A glutamate on an exposed strand, with histidines around it, is the landmark of this site on a DUF4625 domain-containing protein from Saprospirales. The binder was a nanobody, mutated in a series of variants that were each built on and compared with the working design, meaning the best one up to that point. All structures and binding effects here came from modelling, and none is an experimental result.

Target sequence: MFTIAACHDHNHEDDTTAPAATIHTPTENESVSGEVHIEITVTDESLHEMEVKVTKDSDGSTLYEDTPSVHDKTEYDFHEHFTPVLTEETPVTLTVTVSDHSDHTTTKTVKFKVKP

Starting nanobody: EVQLVESGGGLVQPGGSLRLSCVGSGRTSSIYYVGWYRQAPGQEPEFLARIHITGGTSYADSVKGRFTISRDLAKSTVYLQMDYLKPEDTAVYYCNAYQREDSSEAWGQGTQVTVSS

Folding the sequences together gives this model.
């Protein structure tokens, strides 16, 4: 009947179909006081997995981690915030990893600072 | 939808000050944050400052201590006060607004700031 799986073929056959990720905030080289707000949009023809992680630059330790459920969605908006427990201004890295059903993976990073 | 209009740019001597304005119209009550960016010719856009709906602010390291973001909610206006201006601050300055509901960003047209001796 149908010889093509429409959403399947669009997402999984070409590097140009890898997931797109936009980090709205935080922004590169931003110095954030106290509460960190994370706003991300991801899109793909068929999303599989997503990881959002904030780590200290000094030792790689994790300040925040989330793996929201994005399976089979075409768009997902991530809206979260957290207040890390810190004693001094700390350089950190946000890492967003998102994959599709064909194992294409997009990784985006943002380096910023958090002040207690 | 949100529309943004910047104003307040111009020519200023090194060490001088300017205050930029970003006036919003339309669905401004849905704005989650407003930010300021700048772009000089041949450069990538640079984040400067952000003010969240809650009033919280953040700044790029390059301008912290010299630039101050603030707002007047009654006028739907966000300001960027720029003090101790340097020739390196010469750029087109843009504001943007992020609307959380649909994850959209609106941008103003930009206003030129020129710092020259």
């Amino acid at each position: 009947m149908f010889t093509i799986a429409a959403c399947h073929d669009h997402n999984h056959e070409d590097d140009t179909t890898a997931p797109a990720a936009t980090i709205h905030t935080p922004t590169e080289n931003e110095s954030v006081s106290g509460e960190v707000h994370i706003e991300i949009t991801v899109t793909d023809e068929s999303l599989h997995e997503m990881e959002v992680k904030v780590t200290k630059d000094s030792d790689g330790s994790t300040l925040y981690e989330d793996t929201p459920s994005v399976h089979d969605k075409t768009e997902y908006d991530f809206h979260e915030h957290f207040t890390p427990v810190l004693t001094e201004e700390t350089p950190v890295t946000l890492t967003v990893t998102v994959s599709d059903h064909s194992d294409h993976t997009t990784t985006k990073t943002v380096k910023f600072k958090v002040k207690p | 939808e949100v529309q943004l209009v910047e104003s307040g740019g111009g020519l200023v001597q090194p060490g001088g000050s300017l205050r930029l304005s970003c006036v919003g119209s339309g669905r401004t009550s849905s704005i989650y944050y407003v930010g300021w960016y700048r772009q000089a010719p041949g450069q990538e856009p640079e984040f400067l400052a952000r003010i969240h709906i809650t009033g919280g602010t953040s700044y790029a390291d390059s301008v912290k201590g010299r630039f101050t973001i603030s707002r007047d909610l009654a006028k739907s206006t966000v300001y960027l006060q720029m003090d101790y201006l340097k020739p390196e601050d010469t750029a087109v300055y843009y504001c943007n607004a992020y609307q959380r509901e649909d994850s959209s960003e609106a941008w103003g047209q930009g206003t030129q700031v020129t710092v020259s001796s």

Numbering runs sequentially along each chain, without an antibody scheme, and every mutation is in the nanobody. The landmark glutamate was target E39, and its histidine neighbours were H24, H37 and H79. At the start, CDR1 and CDR3 covered this patch, while CDR2 and nearby framework residues extended along the target's T25 to V32 stretch.

## Variant 1: R100E

R100E, in CDR3, was predicted to destabilize the complex. The arginine had formed a salt bridge with target E39 and a hydrogen bond with H79. Glutamate still lay against both residues but made neither bond, and it put a negative charge beside E39. That repulsion probably added to the loss.

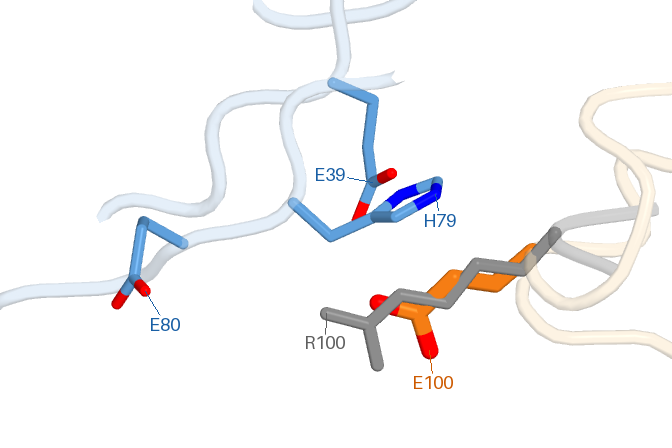
R100E beside target E39, H79 and E80, with the old side chain in gray, the new one in orange and target residues in blue. These views use one predicted model apiece and draw its polar contacts as dashes; the description keeps to bonds found in a majority of the models.

## Variant 2: Y98N

With Y98N, also in CDR3, the prediction was a strongly destabilized complex. The tyrosine had rested against target H24 and E39 and hydrogen-bonded to E39. The variant could not be placed reliably on the target, so its contacts are unknown, but asparagine is probably too short and polar to replace that ring.

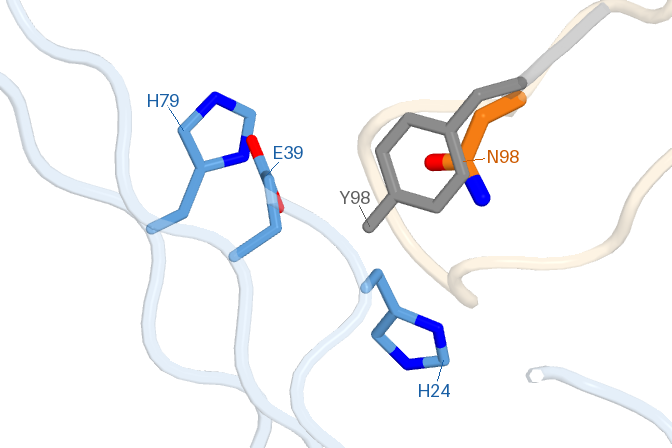
Y98N with target H24, E39 and H79.

## Variant 3: G56Q

G56Q, in CDR2, was predicted to stabilize the complex. Glycine had made no consistent contact, whereas glutamine hydrogen-bonded to target H37 and to the backbone of S33 and E35. An amide on a flexible arm can both donate and accept hydrogen bonds, which suits exposed backbone. The gain apparently outweighed the loss of a bond between nanobody K64 and target S31, and Q56 entered the working design.

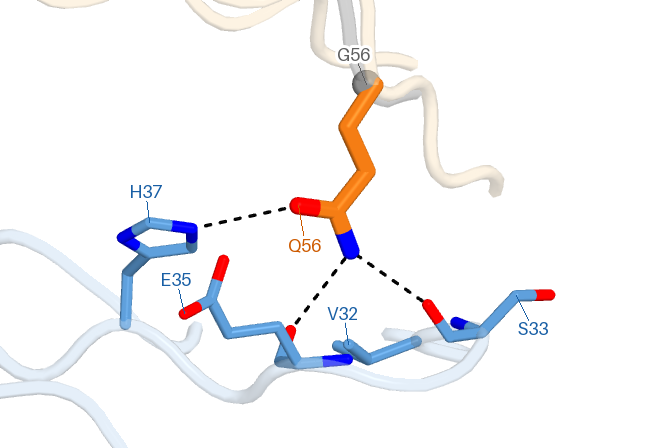
G56Q with target V32, S33, E35 and H37.

## Variant 4: Y98H

Y98H sharply destabilized the modelled complex, leaving no trustworthy binding arrangement. Histidine kept an aromatic ring, but a smaller and more polar one. It probably could not cover target H24 and reach E39 as the tyrosine had.

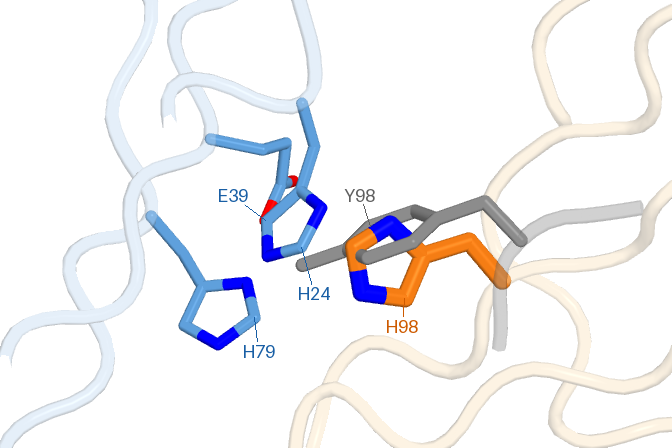
Y98H with target H24, E39 and H79.

## Variant 5: R100H

The model predicted that R100H would destabilize the complex. Histidine lay against target H79 and bonded to it through its own backbone, and nanobody S103 settled against target D77. However, the arginine's packing and salt bridge with E39 were gone. Together with R100E, this suggested that a long, positive side chain suits the position, since merely avoiding a negative charge was not enough.

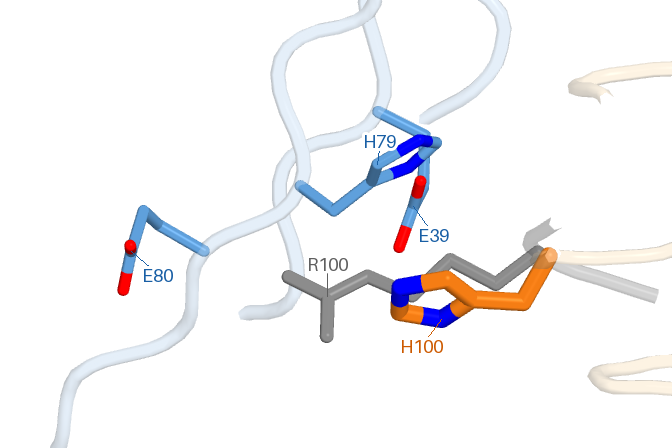
R100H with target E39, H79 and E80.

## Variant 6: Q56H

Q56H was expected to destabilize the complex. Histidine retained the hydrogen bond to the backbone of target S33 but lost those to E35 and H37, and the return of the bond from nanobody K64 to target S31 did not make up for it. A rigid ring seems less able than glutamine to reach all these partners, so Q56 stayed.

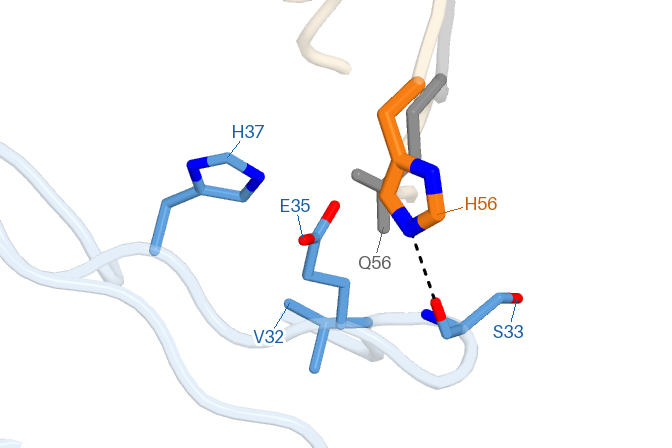
Q56H with target V32, S33, E35 and H37.

## Variant 7: S58T

A large predicted destabilization followed S58T in CDR2. Serine had hydrogen-bonded to target E30 while sitting against E30 and V32. Threonine keeps the hydroxyl and adds only a methyl group, yet the model could no longer settle on a binding mode. A plausible reading is that this spot has no room for anything bigger than serine.

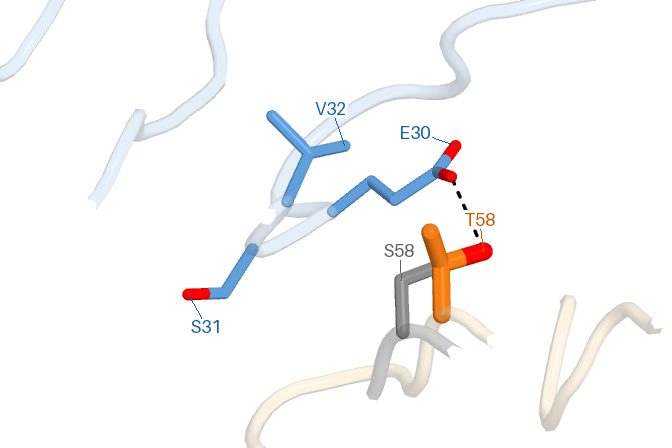
S58T with target E30, S31 and V32.

## Variant 8: R50H

R50H, in CDR2, was predicted to destabilize the complex severely. The arginine had tied together the flanks of a target loop, hydrogen-bonding to T25 and T27 and forming a salt bridge with E30. No dependable complex emerged with histidine, which is shorter and mostly neutral, and so is unlikely to reproduce that network.

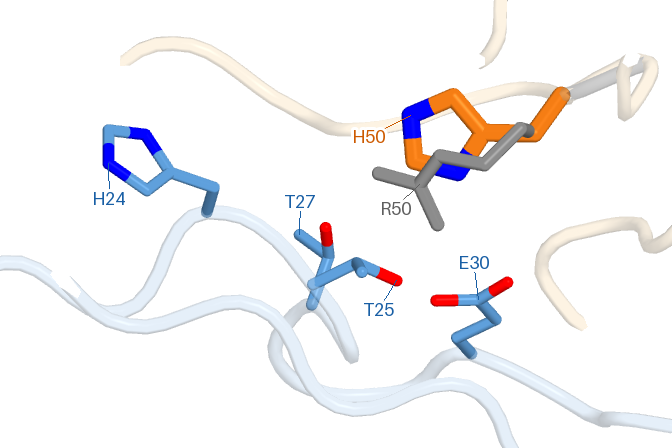
R50H laid onto the earlier design's pose, with target H24, T25, T27 and E30.

## Variant 9: Y59I

Changing CDR2 with Y59I destabilized the complex in the prediction. This position bonded to target S31 backbone to backbone, and isoleucine preserved that bond. Nanobody D61 even regained a backbone bond with target N29. The contacts do not explain the result, though the aromatic ring may help support the nanobody's own structure.

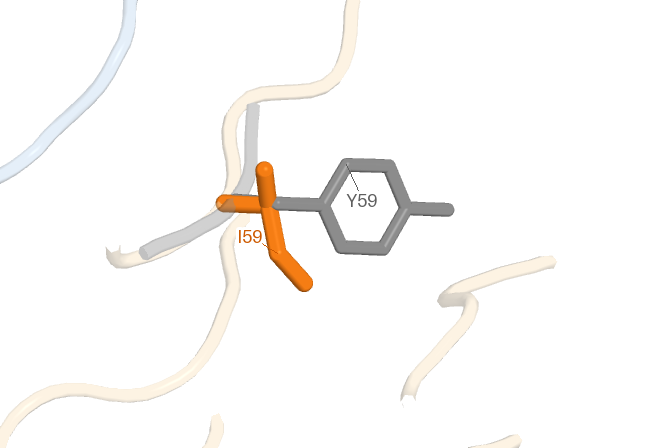
Y59I, with no target residue close enough to be drawn.

## Variant 10: R50I, Y98F and R100Y

Together, R50I, Y98F and R100Y were predicted to destabilize the complex greatly, and its geometry became uncertain. They removed the charges that had paired with target E30 and E39, along with the tyrosine hydroxyl that had bonded to E39. The blame cannot be divided, so this variant did not show whether phenylalanine alone would be tolerated at 98.

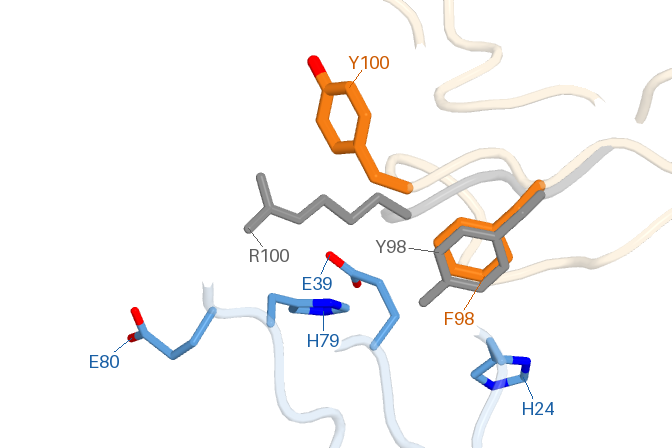
Y98F and R100Y laid onto the earlier design's pose, with target H24, E39, H79 and E80.

## Variant 11: Y98Q

For Y98Q, the computed outcome was heavy destabilization, with no reliable placement on the target. Glutamine is longer than asparagine and could in principle bond to target E39, but it lacks the broad face that tyrosine laid against H24 and E39. Hydrogen-bonding ability alone appeared insufficient here.

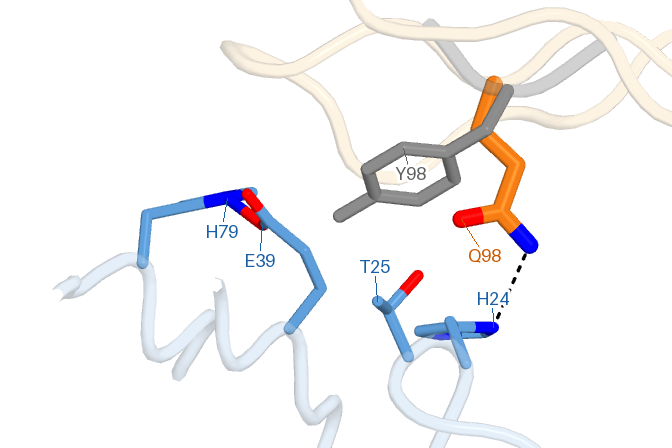
Y98Q with target H24, T25, E39 and H79.

## Variant 12: Y33D, R50S and E105T

The combination of Y33D, R50S and E105T, spanning all the CDRs, strongly destabilized the predicted complex. Y33 had bonded to the backbone of target H24 and leaned on T25, E105 had touched and bonded to H24, and R50 had held T25, T27 and E30. The new contacts could not be determined. Shortening all these side chains probably stripped this patch of support, although no individual mutation can be blamed.

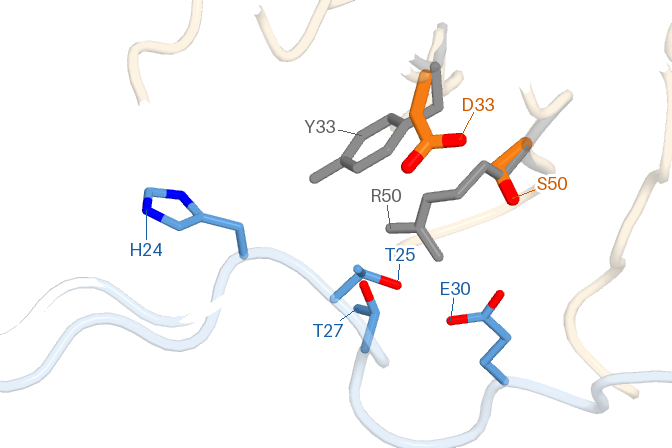
R50S and Y33D laid onto the earlier design's pose, with target H24, T25, T27 and E30.

## Variant 13: Y33N, Y59R and S103D

Y33N, Y59R and S103D in combination were also predicted to be highly destabilizing, and gave no credible docked structure. They removed the ring next to target T25, replaced the ring at 59 with a charge, and put an aspartate where serine had bonded to target D77. Repulsion between the aspartates is plausible, but was not tested on its own.

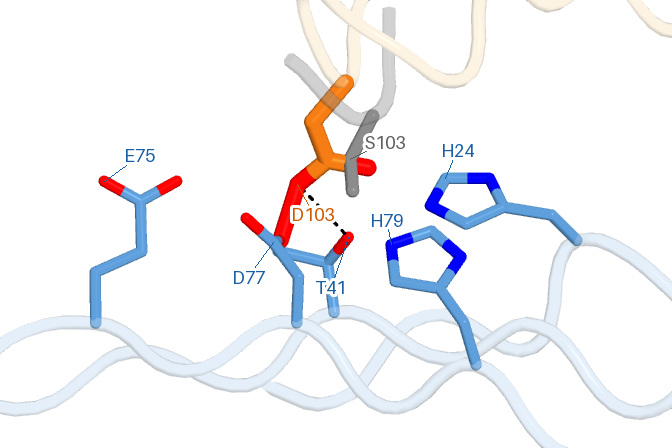
S103D with target H24, T41, E75, D77 and H79.

## Variant 14: Y98L

Y98L was predicted to destabilize the complex. Leucine kept the packing against target H24 and E39 but could not hydrogen-bond, and nanobody R100 lost its contact and salt bridge with E39. New contacts from nanobody Y32 to target H79 and from Q56 to target E35 did not compensate. Still, leucine fared better than asparagine, histidine or glutamine. This suggests that nonpolar bulk holds the arrangement together, while tyrosine's shape and hydroxyl add to it.

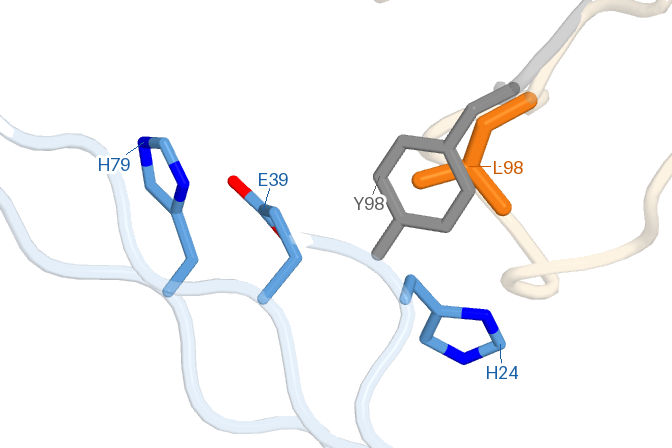
Y98L with target H24, E39 and H79.

## Variant 15: Y33F

In CDR1, Y33F was predicted to stabilize the complex. Dropping the hydroxyl removed the hydrogen bond to the backbone of target H24, but the ring now lay against H24 as well as T25. A buried hydroxyl has to give up its bonds to water, so closer nonpolar contact may have been the better trade. F33 joined Q56 in the working design.

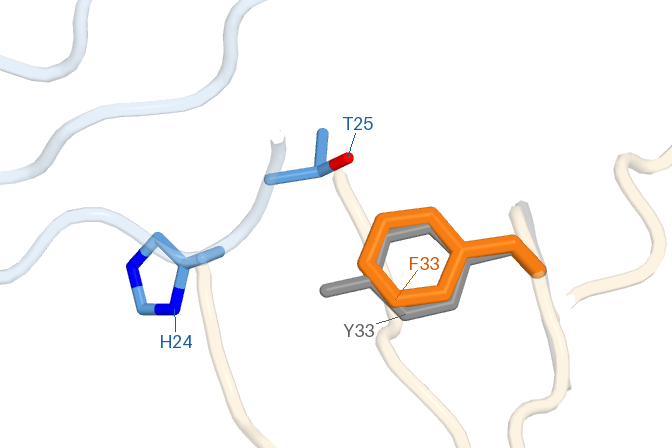
Y33F with target H24 and T25.

## Variant 16: Y32F, H52F and Y59F

Introducing Y32F, H52F and Y59F together stabilized the modelled complex. F32 in CDR1 kept its contact with target E39 and added H37, while F52 in CDR2 kept H37 and added T25. F59 preserved the backbone bond with target S31, and nanobody R50 gained a bond to the backbone of target H24. Broader nonpolar coverage around H37 and T25 is a reasonable explanation, but no mutation can take the credit alone. All three were carried forward.

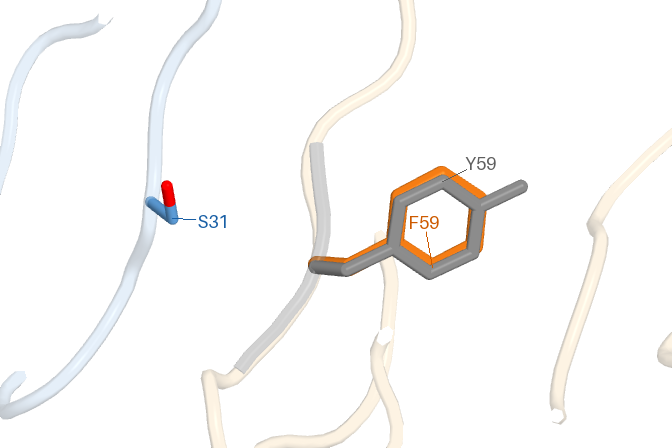
Y59F with target S31.

## Variant 17: S58E

S58E was predicted to destabilize the complex drastically, with no well-defined binding mode remaining. It replaced the small hydroxyl side chain that bonded to target E30 with a longer one sharing E30's charge. Crowding would account for both this result and S58T, and repulsion probably contributed here too.

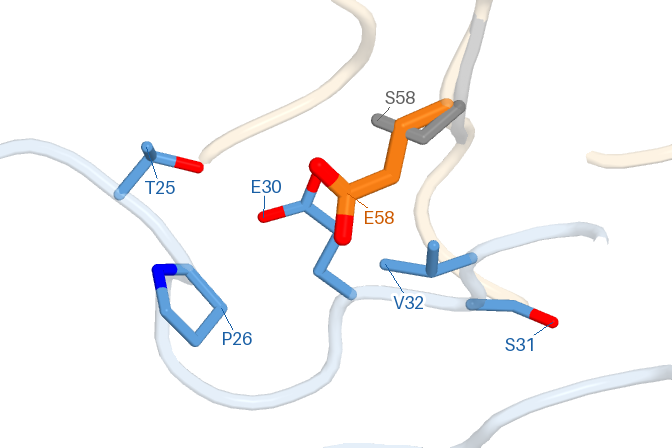
S58E laid onto the earlier design's pose, with target T25, P26, E30, S31 and V32.

## The final design and what the target wants

The best design overall was variant 16, carrying Y32F, Y33F, H52F, G56Q and Y59F. It was predicted to form a much more stable complex than the starting nanobody, with a confidently modelled interface.

Final nanobody: EVQLVESGGGLVQPGGSLRLSCVGSGRTSSIFFVGWYRQAPGQEPEFLARIFITGQTSFADSVKGRFTISRDLAKSTVYLQMDYLKPEDTAVYYCNAYQREDSSEAWGQGTQVTVSS

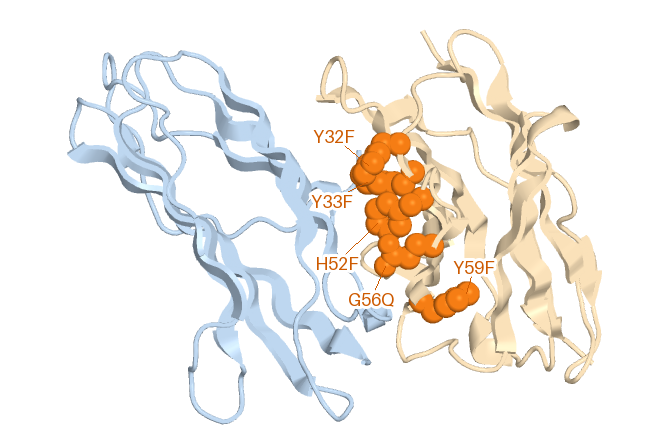
The whole final complex, with the target in pale blue, the nanobody in pale orange and side chains that differ from the start as orange spheres.

The predictions favored a binder that lays aromatic rings over target H24, T25, H37 and E39. Phenylalanine was preferred at nanobody position 33 and, as a group, at 32, 52 and 59. Position 98 did best with tyrosine, which both covered H24 and bonded to E39. Arginine was the best residue tried at 100, although in the final model it touched E39 and H79 without the salt bridge.

Around target E30, the predictions favored precise polar contacts: arginine at 50 to span T25, T27 and E30, and a small serine at 58. Glutamine suited position 56, where it reached H37 and the backbone of S33 and E35. Framework contacts, including F47 with target T27 and E30 and W107 with target M1 and F2, were never tested.

The changes to avoid, by these predictions, were acidic residues facing E30 or E39, a larger side chain at 58, smaller polar residues at 98, and loss of the arginine at 50 or the ring at 59.